# Reading substitutions in a minibinder against ATP synthase subunit H

The target was archaeal ATP synthase subunit H from a Micrarchaeota archaeon, possibly just one domain of the protein.

Target sequence: MHENPSHSVIMKTVDEIRSAEEKYDKTLTSAKEKADAILRKAKEDIAEEKAAVQEEITKHKNDMLKSGKNDIEKDVGKTLEKAKEEAERLGKKKVSQRAVLSIGKLFISQL

Starting design: SSEEIRAALSAVNARIRSLVEELKSVMNKLEGADEGVDEYIKQTFSLMAQISALKAIARELERML

Predicted structure:
Amino acid sequence: MHENPSHSVIMKTVDEIRSAEEKYDKTLTSAKEKADAILRKAKEDIAEEKAAVQEEITKHKNDMLKSGKNDIEKDVGKTLEKAKEEAERLGKKKVSQRAVLSIGKLFISQL
Amino acid sequence: SSEEIRAALSAVNARIRSLVEELKSVMNKLEGADEGVDEYIKQTFSLMAQISALKAIARELERML
């Protein structure tokens, strides 16, 4: 009995090729999905790290501004004390009451 | 920051205005005084020196804006 075994062998071979192609396609799709998940996770991690760094920068700026304010207040105090000392030296000179009033009025007018 | 510099400038300007009013008051007392004239003279010079120093500081703060 002579069947055509090439027909049966061909159909079996076609089915094996399809099965292999389906496995390849599934493997490729899974790899793409895993790659996308890794990329999405990396983007999320970068965004979180960026936010944390920005928060640290803001805190550092605020600490520097507080330190700078304290330095300015200290320098103002030192400058005012020096001004008072210079004024005391001037006040020891014998000057007329009328001259001081004239100077004071001129000083106020130029403010 | 600009915000902190503006706050400092506002505080310095308020202090200047207070000292100018005090200077005017001391000068009125000096004009009418028969006693304590030397003390009023010292106060007048001290107030003028303080106002001048604070105005210089205010100018520095304005330059930083």
């Amino acid at each position: 009995m002579h069947e055509n075994p090439s027909h049966s062998v061909i159909m079996k071979t076609v089915d094996e090729i399809r099965s292999a192609e389906e496995k390849y396609d599934k493997t490729l799709t899974s790899a793409k999905e895993k790659a996308d998940a890794i990329l999405r996770k990396a983007k999320e991690d970068i965004a979180e790290e960026k936010a944390a760094v920005q928060e640290e920068i803001t805190k550092h700026k605020n600490d520097m501004l507080k330190s700078g304010k304290n330095d300015i207040e200290k320098d103002v105090g030192k400058t005012l004390e020096k001004a008072k000392e210079e004024a005391e030296r001037l006040g020891k000179k014998k000057v007329s009451q009328r001259a001081v009033l004239s100077i004071g009025k001129l000083f106020i007018s130029q403010l | 920051s600009s915000e902190e510099i503006r706050a400092a400038l506002s505080a310095v300007n308020a202090r200047i205005r207070s000292l100018v009013e005090e200077l005017k008051s001391v000068m009125n007392k000096l004009e009418g005084a028969d006693e304590g004239v030397d003390e009023y003279i010292k106060q007048t010079f001290s107030l003028m020196a303080q106002i001048s120093a604070l105005k210089a500081i205010a100018r520095e703060l304005e330059r930083m804006l």

The starting design was a 65-residue minibinder with two helices joined by a loop. Modelling could not place it reliably on the target. Every structure and outcome here was predicted by computer, and none was measured.

All substitutions were in the binder. Each mutant was made from, and compared with, the current lead, meaning the best design up to that point.

## 1. L54Y and L61V

L54Y with L61V left predicted affinity about the same, and the starting design remained the lead. Neither the larger Tyr54 nor the smaller Val61, both in helix 2, touched the target consistently.

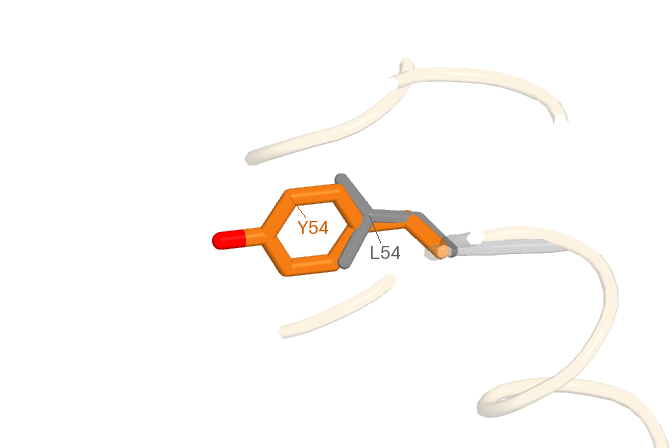
L54Y, with the old binder overlaid on the new pose and no target residue close enough to draw; close-ups show old side chains in gray, new ones in orange and target residues in blue. Here and below, any dashes link polar atoms that lie close in one sampled model; the description keeps to bonds found in a majority of the models.

## 2. E31L and M48Q

E31L with M48Q was computed to be unfavorable and was dropped. Helix 1 traded a charge for a hydrocarbon side chain, while helix 2 gained a polar amide. With neither design reliably placed, contacts could not explain the decline.

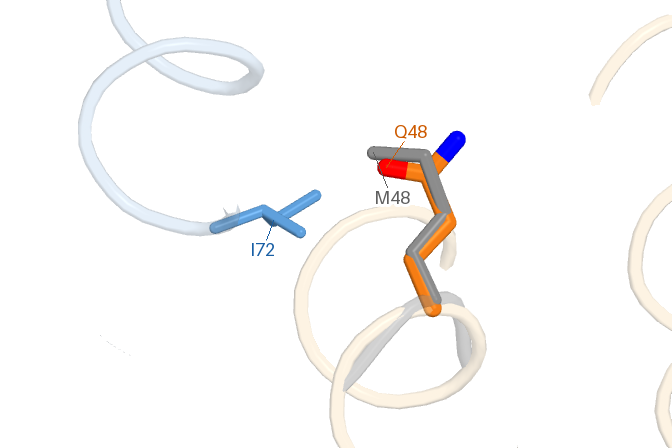
M48Q near target Ile72, with the old binder overlaid on the new pose.

## 3. F45I

F45I made little difference to the score and was not kept. Replacing an aromatic ring in helix 2 with a branched hydrophobic side chain left the binding position unresolved.

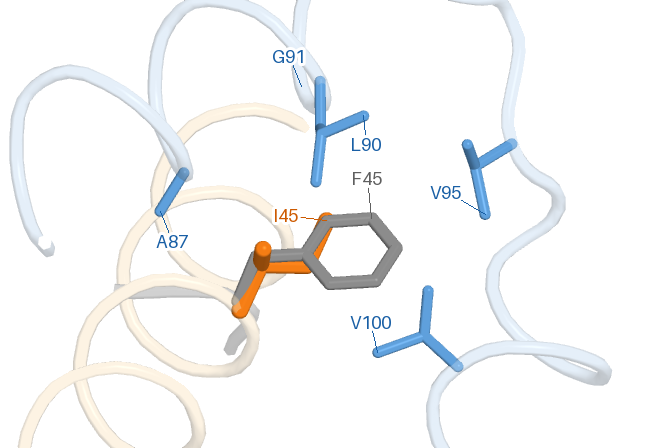
F45I with target Ala87, Leu90, Gly91, Val95 and Val100.

## 4. V37L, I41M, K42Q and Q50N

The combination of V37L, I41M, K42Q and Q50N was computed to be roughly neutral, so the lead stood. These mostly conservative helix 2 changes removed one positive charge but produced no dependable pose.

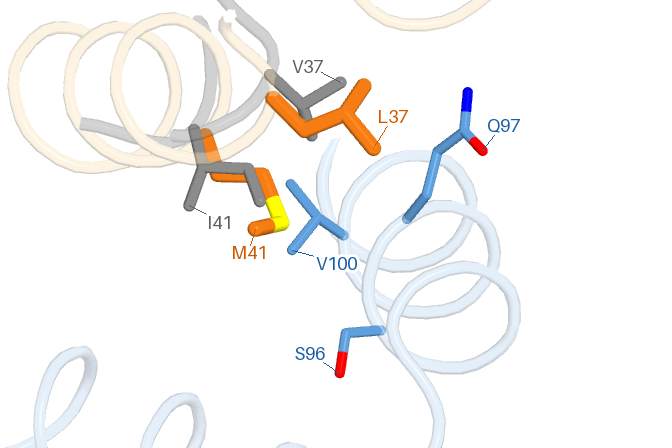
I41M and V37L near target Ser96, Gln97 and Val100, with the old binder overlaid on the new pose.

## 5. E4W, M27D, A33T and A53T

With E4W, M27D, A33T and A53T, the modelled interaction got weaker, and the mutant was discarded. Helix 1 received a bulky ring and a new acid, while the loop and helix 2 each received a threonine. The pose remained too uncertain to assign a cause.

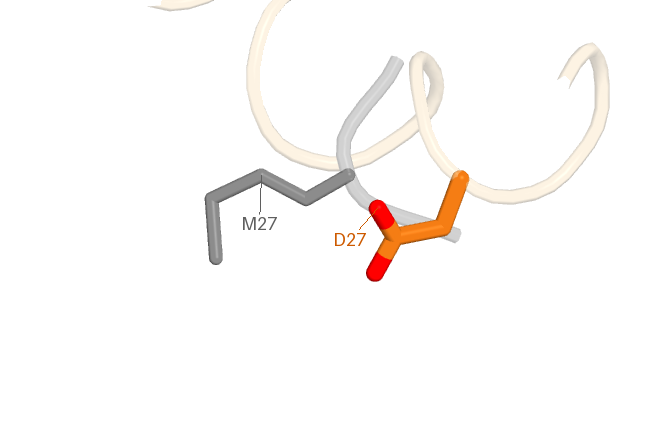
M27D, with the old binder overlaid on the new pose and no target residue close enough to draw.

## 6. E4M and K42V

E4M with K42V was expected to enhance affinity, and the mutant became the current lead. It also had a well-defined pose. Met4, early in helix 1, packed against target Leu65 and Gly68, while Val42 in helix 2 lay against target Glu88 and Gly91.

Both substitutions replaced a charge with a hydrophobic group. A target glycine leaves the helix backbone exposed, so these side chains plausibly found shallow places to rest. Their separate contributions were unknown.

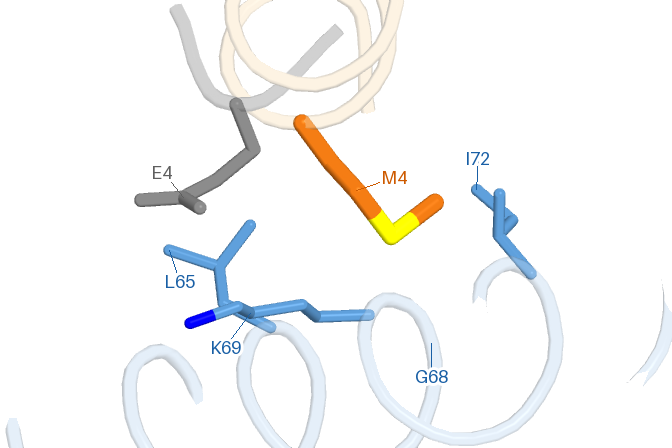
E4M with target Leu65, Gly68, Lys69 and Ile72.

## 7. E31V and L61Y

The modelled interaction got stronger with E31V and L61Y, and both were carried forward. At the end of helix 1, Val31 packed on target Leu101 as Glu31 had, but offered a nonpolar partner in place of an acid. In helix 2, Leu61 had made no lasting contact, whereas the longer Tyr61 just reached target Ile72. Either change could have helped.

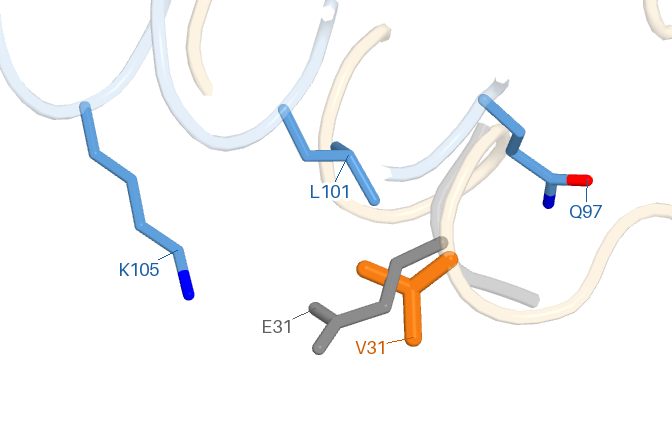
E31V with target Gln97, Leu101 and Lys105.

## 8. A11S, G36N, I57A and E60R

The mutant carrying A11S, G36N, I57A and E60R was superior by the score and took over as lead. Ser11 in helix 1 and Asn36 in the loop, like their predecessors, had no steady target partner. In helix 2, Ile57 had packed on target Val76, while Ala57 only grazed Val76 and Ile72.

Glu60 had made no consistent contact, but Arg60 packed on target Ile72 and formed a salt bridge with Asp75. Arginine suits such a site because its long stem can cover a hydrophobe while its tip meets an acid. Elsewhere, binder Ser1 gained a backbone hydrogen bond to target Asn62, and Met4 added packing on target Lys66 and Lys69. The charge reversal was a plausible contributor, though never tested alone.

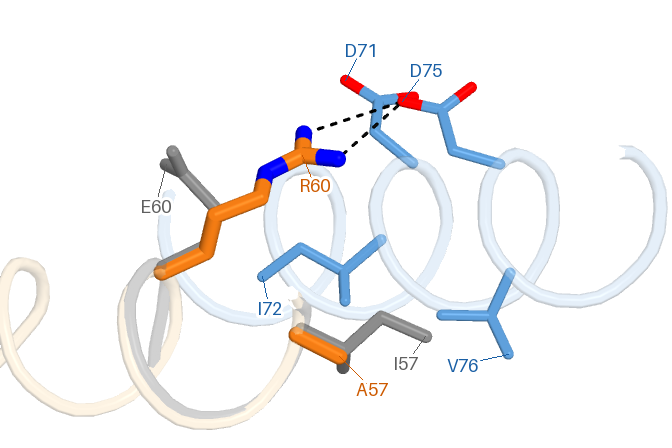
E60R and I57A with target Asp71, Ile72, Asp75 and Val76, the old binder overlaid on the new pose.

## 9. A33L and M48E

A33L with M48E was expected to reduce affinity sharply and was rejected. The mutant had no reliable pose. In the lead, Ala33 in the loop brushed target Gln97, and Met48 in helix 2 packed on target Ile103 and Phe107. A carboxylate beside those hydrophobes would be costly to strip of water, although the enlarged loop residue may also have mattered.

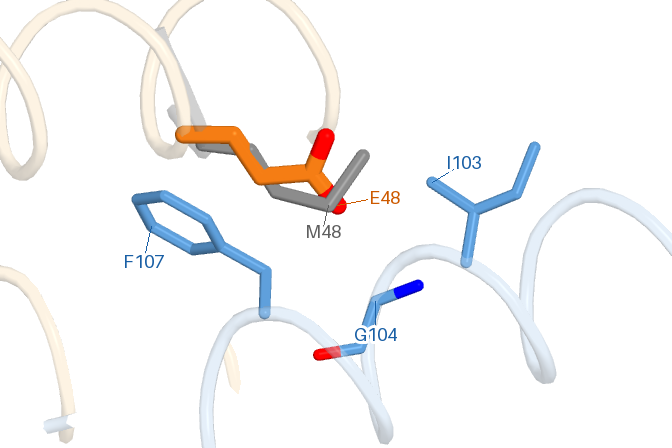
M48E with target Ile103, Gly104 and Phe107.

## 10. V31T and Y61W

V31T with Y61W proved inferior by the score, leaving the lead unchanged. Val31 had packed on target Leu101, but the more polar Thr31 only skimmed Leu101 and Gln97. Tyr61 had covered target Lys69 and Ile72, whereas Trp61 covered Ile72 and Val76.

Contacts shifted elsewhere too. Binder Met4 exchanged target Leu65 and Lys66 for Gly68, and Ser1 lost its hydrogen bond to target Asn62. New packing of binder Ala8 on target Ile72, and binder Phe45 on target Gly91, apparently did not compensate.

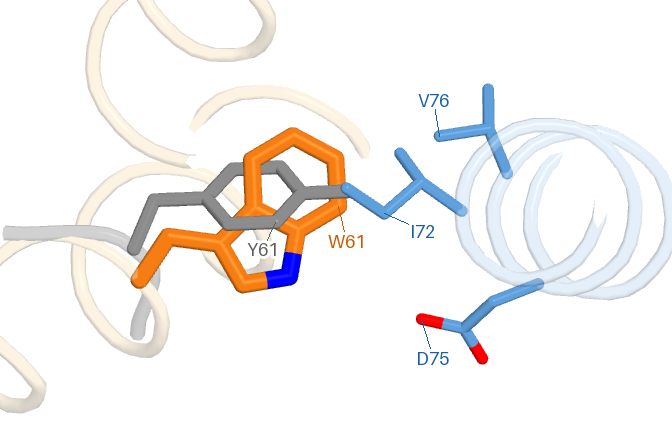
Y61W with target Ile72, Asp75 and Val76, the old binder overlaid on the new pose.

## 11. S2E

S2E left the modelled interaction essentially unchanged and was not adopted. At the start of helix 1, Ser2 had lightly touched target Lys61 and Leu65. Glu2 brushed only Leu65 and formed no salt bridge with the lysine. Binder Ala53 gained packing on target Leu80, with no evident net benefit.

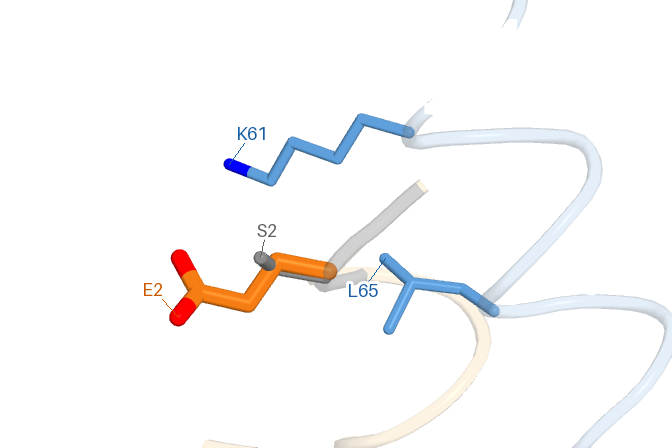
S2E with target Lys61 and Leu65.

## 12. D38G, F45Q, Q50N and R60M

Together, D38G, F45Q, Q50N and R60M were computed to be highly unfavorable and were discarded. The pose became uncertain.

All four lay in helix 2. Asp38 had only grazed target Gly91, but Phe45 had packed on target Ala87, Leu90 and Val100, and Gln50 on target Leu80. The mutant put a polar group on that hydrophobic patch, shortened residue 50 and removed the charge that paired Arg60 with target Asp75. Any of these could have hurt, as could a glycine loosening the helix.

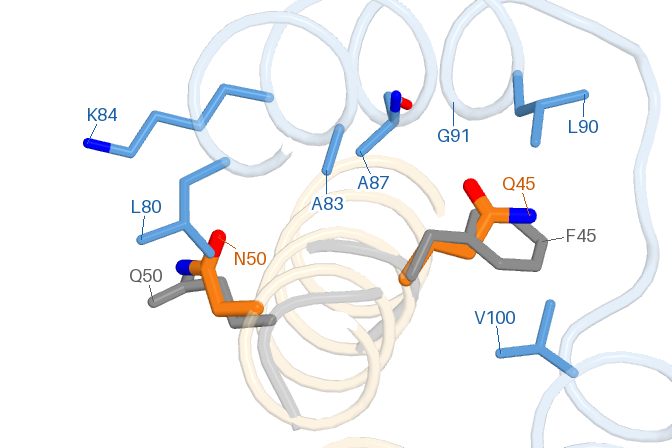
F45Q and Q50N with target Leu80, Ala83, Lys84, Ala87, Leu90, Gly91 and Val100, the mutant overlaid on the lead's pose.

## 13. D38N and M48Q

D38N with M48Q had little effect on predicted affinity, and the lead was retained. Asn38 grazed target Gly91 just as Asp38 had. Gln48 kept methionine's packing on target Phe107 but lost Ile103. Compared with the glutamate in mutant 9, this suggested that position 48 accepted a neutral amide more readily than a charge, although the accompanying substitutions differed.

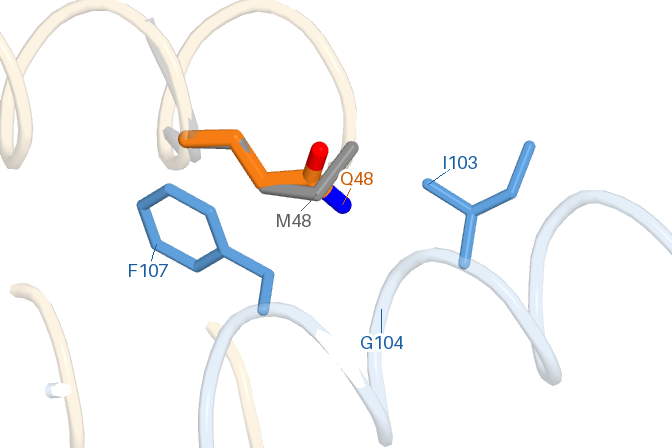
M48Q with target Ile103, Gly104 and Phe107.

## 14. D38M, F45M, S46D and A53L

D38M, F45M, S46D and A53L made the modelled interaction much weaker, and none was kept. No dependable pose remained. Along helix 2, Asp38 had brushed target Gly91, Ser46 had brushed target Lys84 and Ala87, and Ala53 had packed on target Thr79. Larger side chains at 46 and 53 may have crowded the target helix, while flexible Met45 may have fitted the hydrophobic patch less well than phenylalanine.

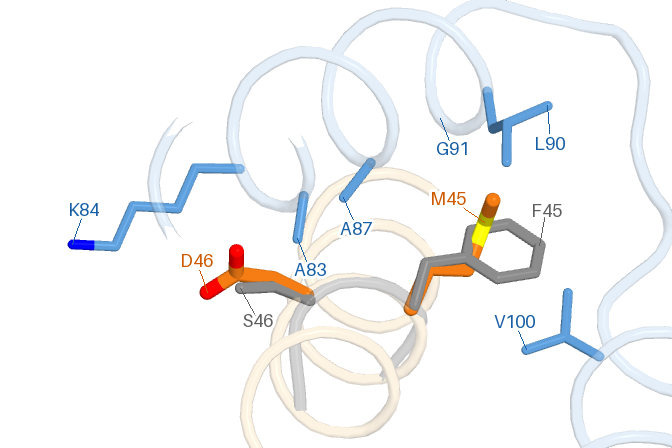
F45M and S46D with target Ala83, Lys84, Ala87, Leu90, Gly91 and Val100, the mutant overlaid on the lead's pose.

## 15. S2R and F45I

S2R with F45I scored about level with the lead and was set aside. Arg2, like Glu2 earlier, only brushed target Leu65. Ile45 preserved packing on target Ala87 and Leu90 but no longer reached Val100. Binder Leu30 also lost target Val100, while binder Ile41 gained packing on target Gln97. An aromatic ring therefore seemed dispensable at position 45.

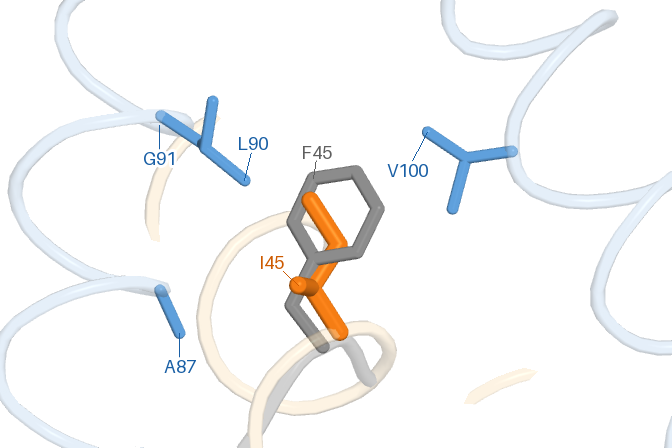
F45I with target Ala87, Leu90, Gly91 and Val100.

## 16. F45Y, M48F, I51F and M64A

The set of F45Y, M48F, I51F and M64A was far inferior by the score and was rejected. Its placement was unreliable. Binder Met48 and Ile51 had both packed on target Phe107, and two rings there, plus an added hydroxyl at position 45, may have overfilled the interface. Ala64 also lacked the side chain that Met64, at the end of helix 2, had laid against target Leu65 and Gly68.

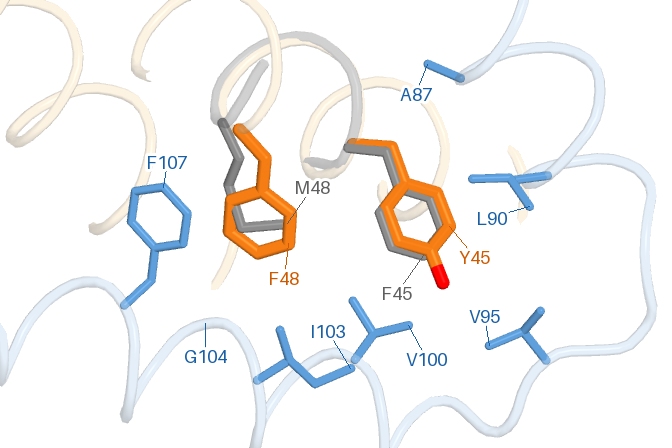
F45Y and M48F with target Ala87, Leu90, Val95, Val100, Ile103, Gly104 and Phe107.

## 17. L23Q and Y61V

Predicted affinity fell steeply with L23Q and Y61V, so the lead stayed. The mutant could not be placed confidently. Leu23 in helix 1 had packed on target Phe107 and Ile108, a nonpolar surface probably ill suited to glutamine. Val61 was likely too short to replace tyrosine against target Lys69 and Ile72. It had been tolerated in mutant 1, but that comparison began without a defined interface.

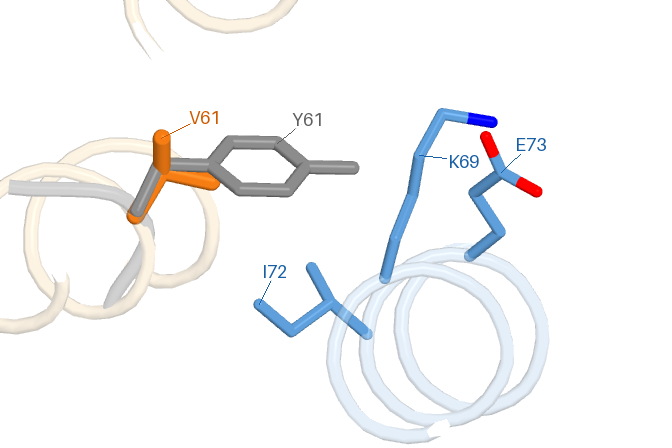
Y61V with target Lys69, Ile72 and Glu73, the mutant overlaid on the lead's pose.

## 18. A49G

A49G was computed to be favorable, and this mutant became the lead. Ala49 in helix 2 had packed on target Ala83, whereas Gly49 touched it only lightly. Binder Val42 also lost its packing on target Gly91. These reduced contacts did not explain the gain. Removing a methyl group may have eased a tight fit, despite glycine's usual cost to helix stability.

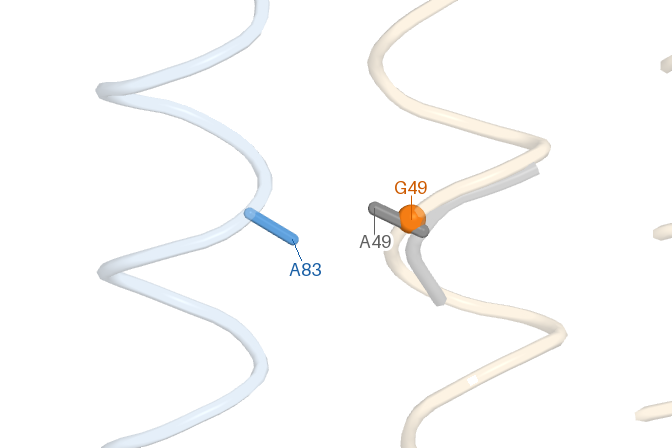
A49G with target Ala83.

## The final design

Mutant 18 was the best design overall, far superior to the start by the score and with a confidently predicted interface. It carried E4M, A11S, E31V, G36N, K42V, A49G, I57A, E60R and L61Y.

Final sequence: SSEMIRAALSSVNARIRSLVEELKSVMNKLVGADENVDEYIVQTFSLMGQISALKAAARRYERML

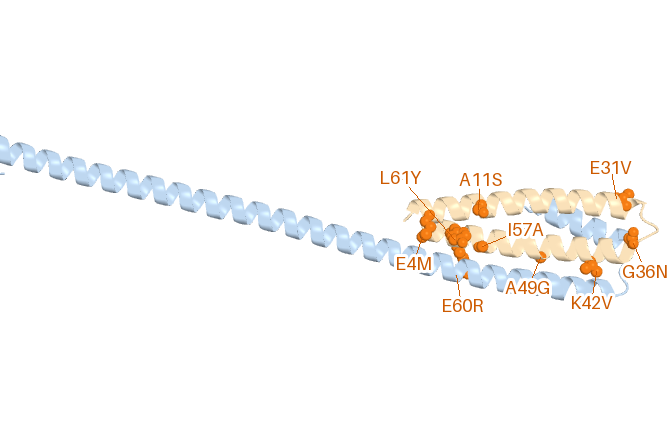
The final complex, with the target pale blue, the binder pale orange and side chains that differ from the start as orange spheres.

## What this target wants

The predictions favor extended, largely hydrophobic contact with two helical stretches of the target. Around target Leu65 to Ile72, they favor methionines at binder positions 4 and 64 and tyrosine at 61. Arginine at 60 adds a charge partner for target Asp75.

In the middle, they favor small binder residues: glycine at 49 opposite target Ala83 and alanine at 53 opposite Thr79. Binder Val42 rests against target Ala87 and Glu88, and either phenylalanine or isoleucine at 45 covers target Ala87 and Leu90.

Target Val100 to Leu111 is matched mainly by aliphatic side chains and methionines, including binder Leu23, Met27, Leu30, Val31, Ile41, Met48 and Ile51. Several of these were supported by modelled contacts rather than by isolated substitutions. Binder position 2 appeared indifferent to charge.

The predictions disfavor mutants with an acid at binder position 48, polar residues at 23, 31 or 45, extra bulk facing the middle of the target helix or its Phe107, or valine or tryptophan in place of Tyr61. Each of these warnings came from combined substitutions, so the individual causes remain inferences.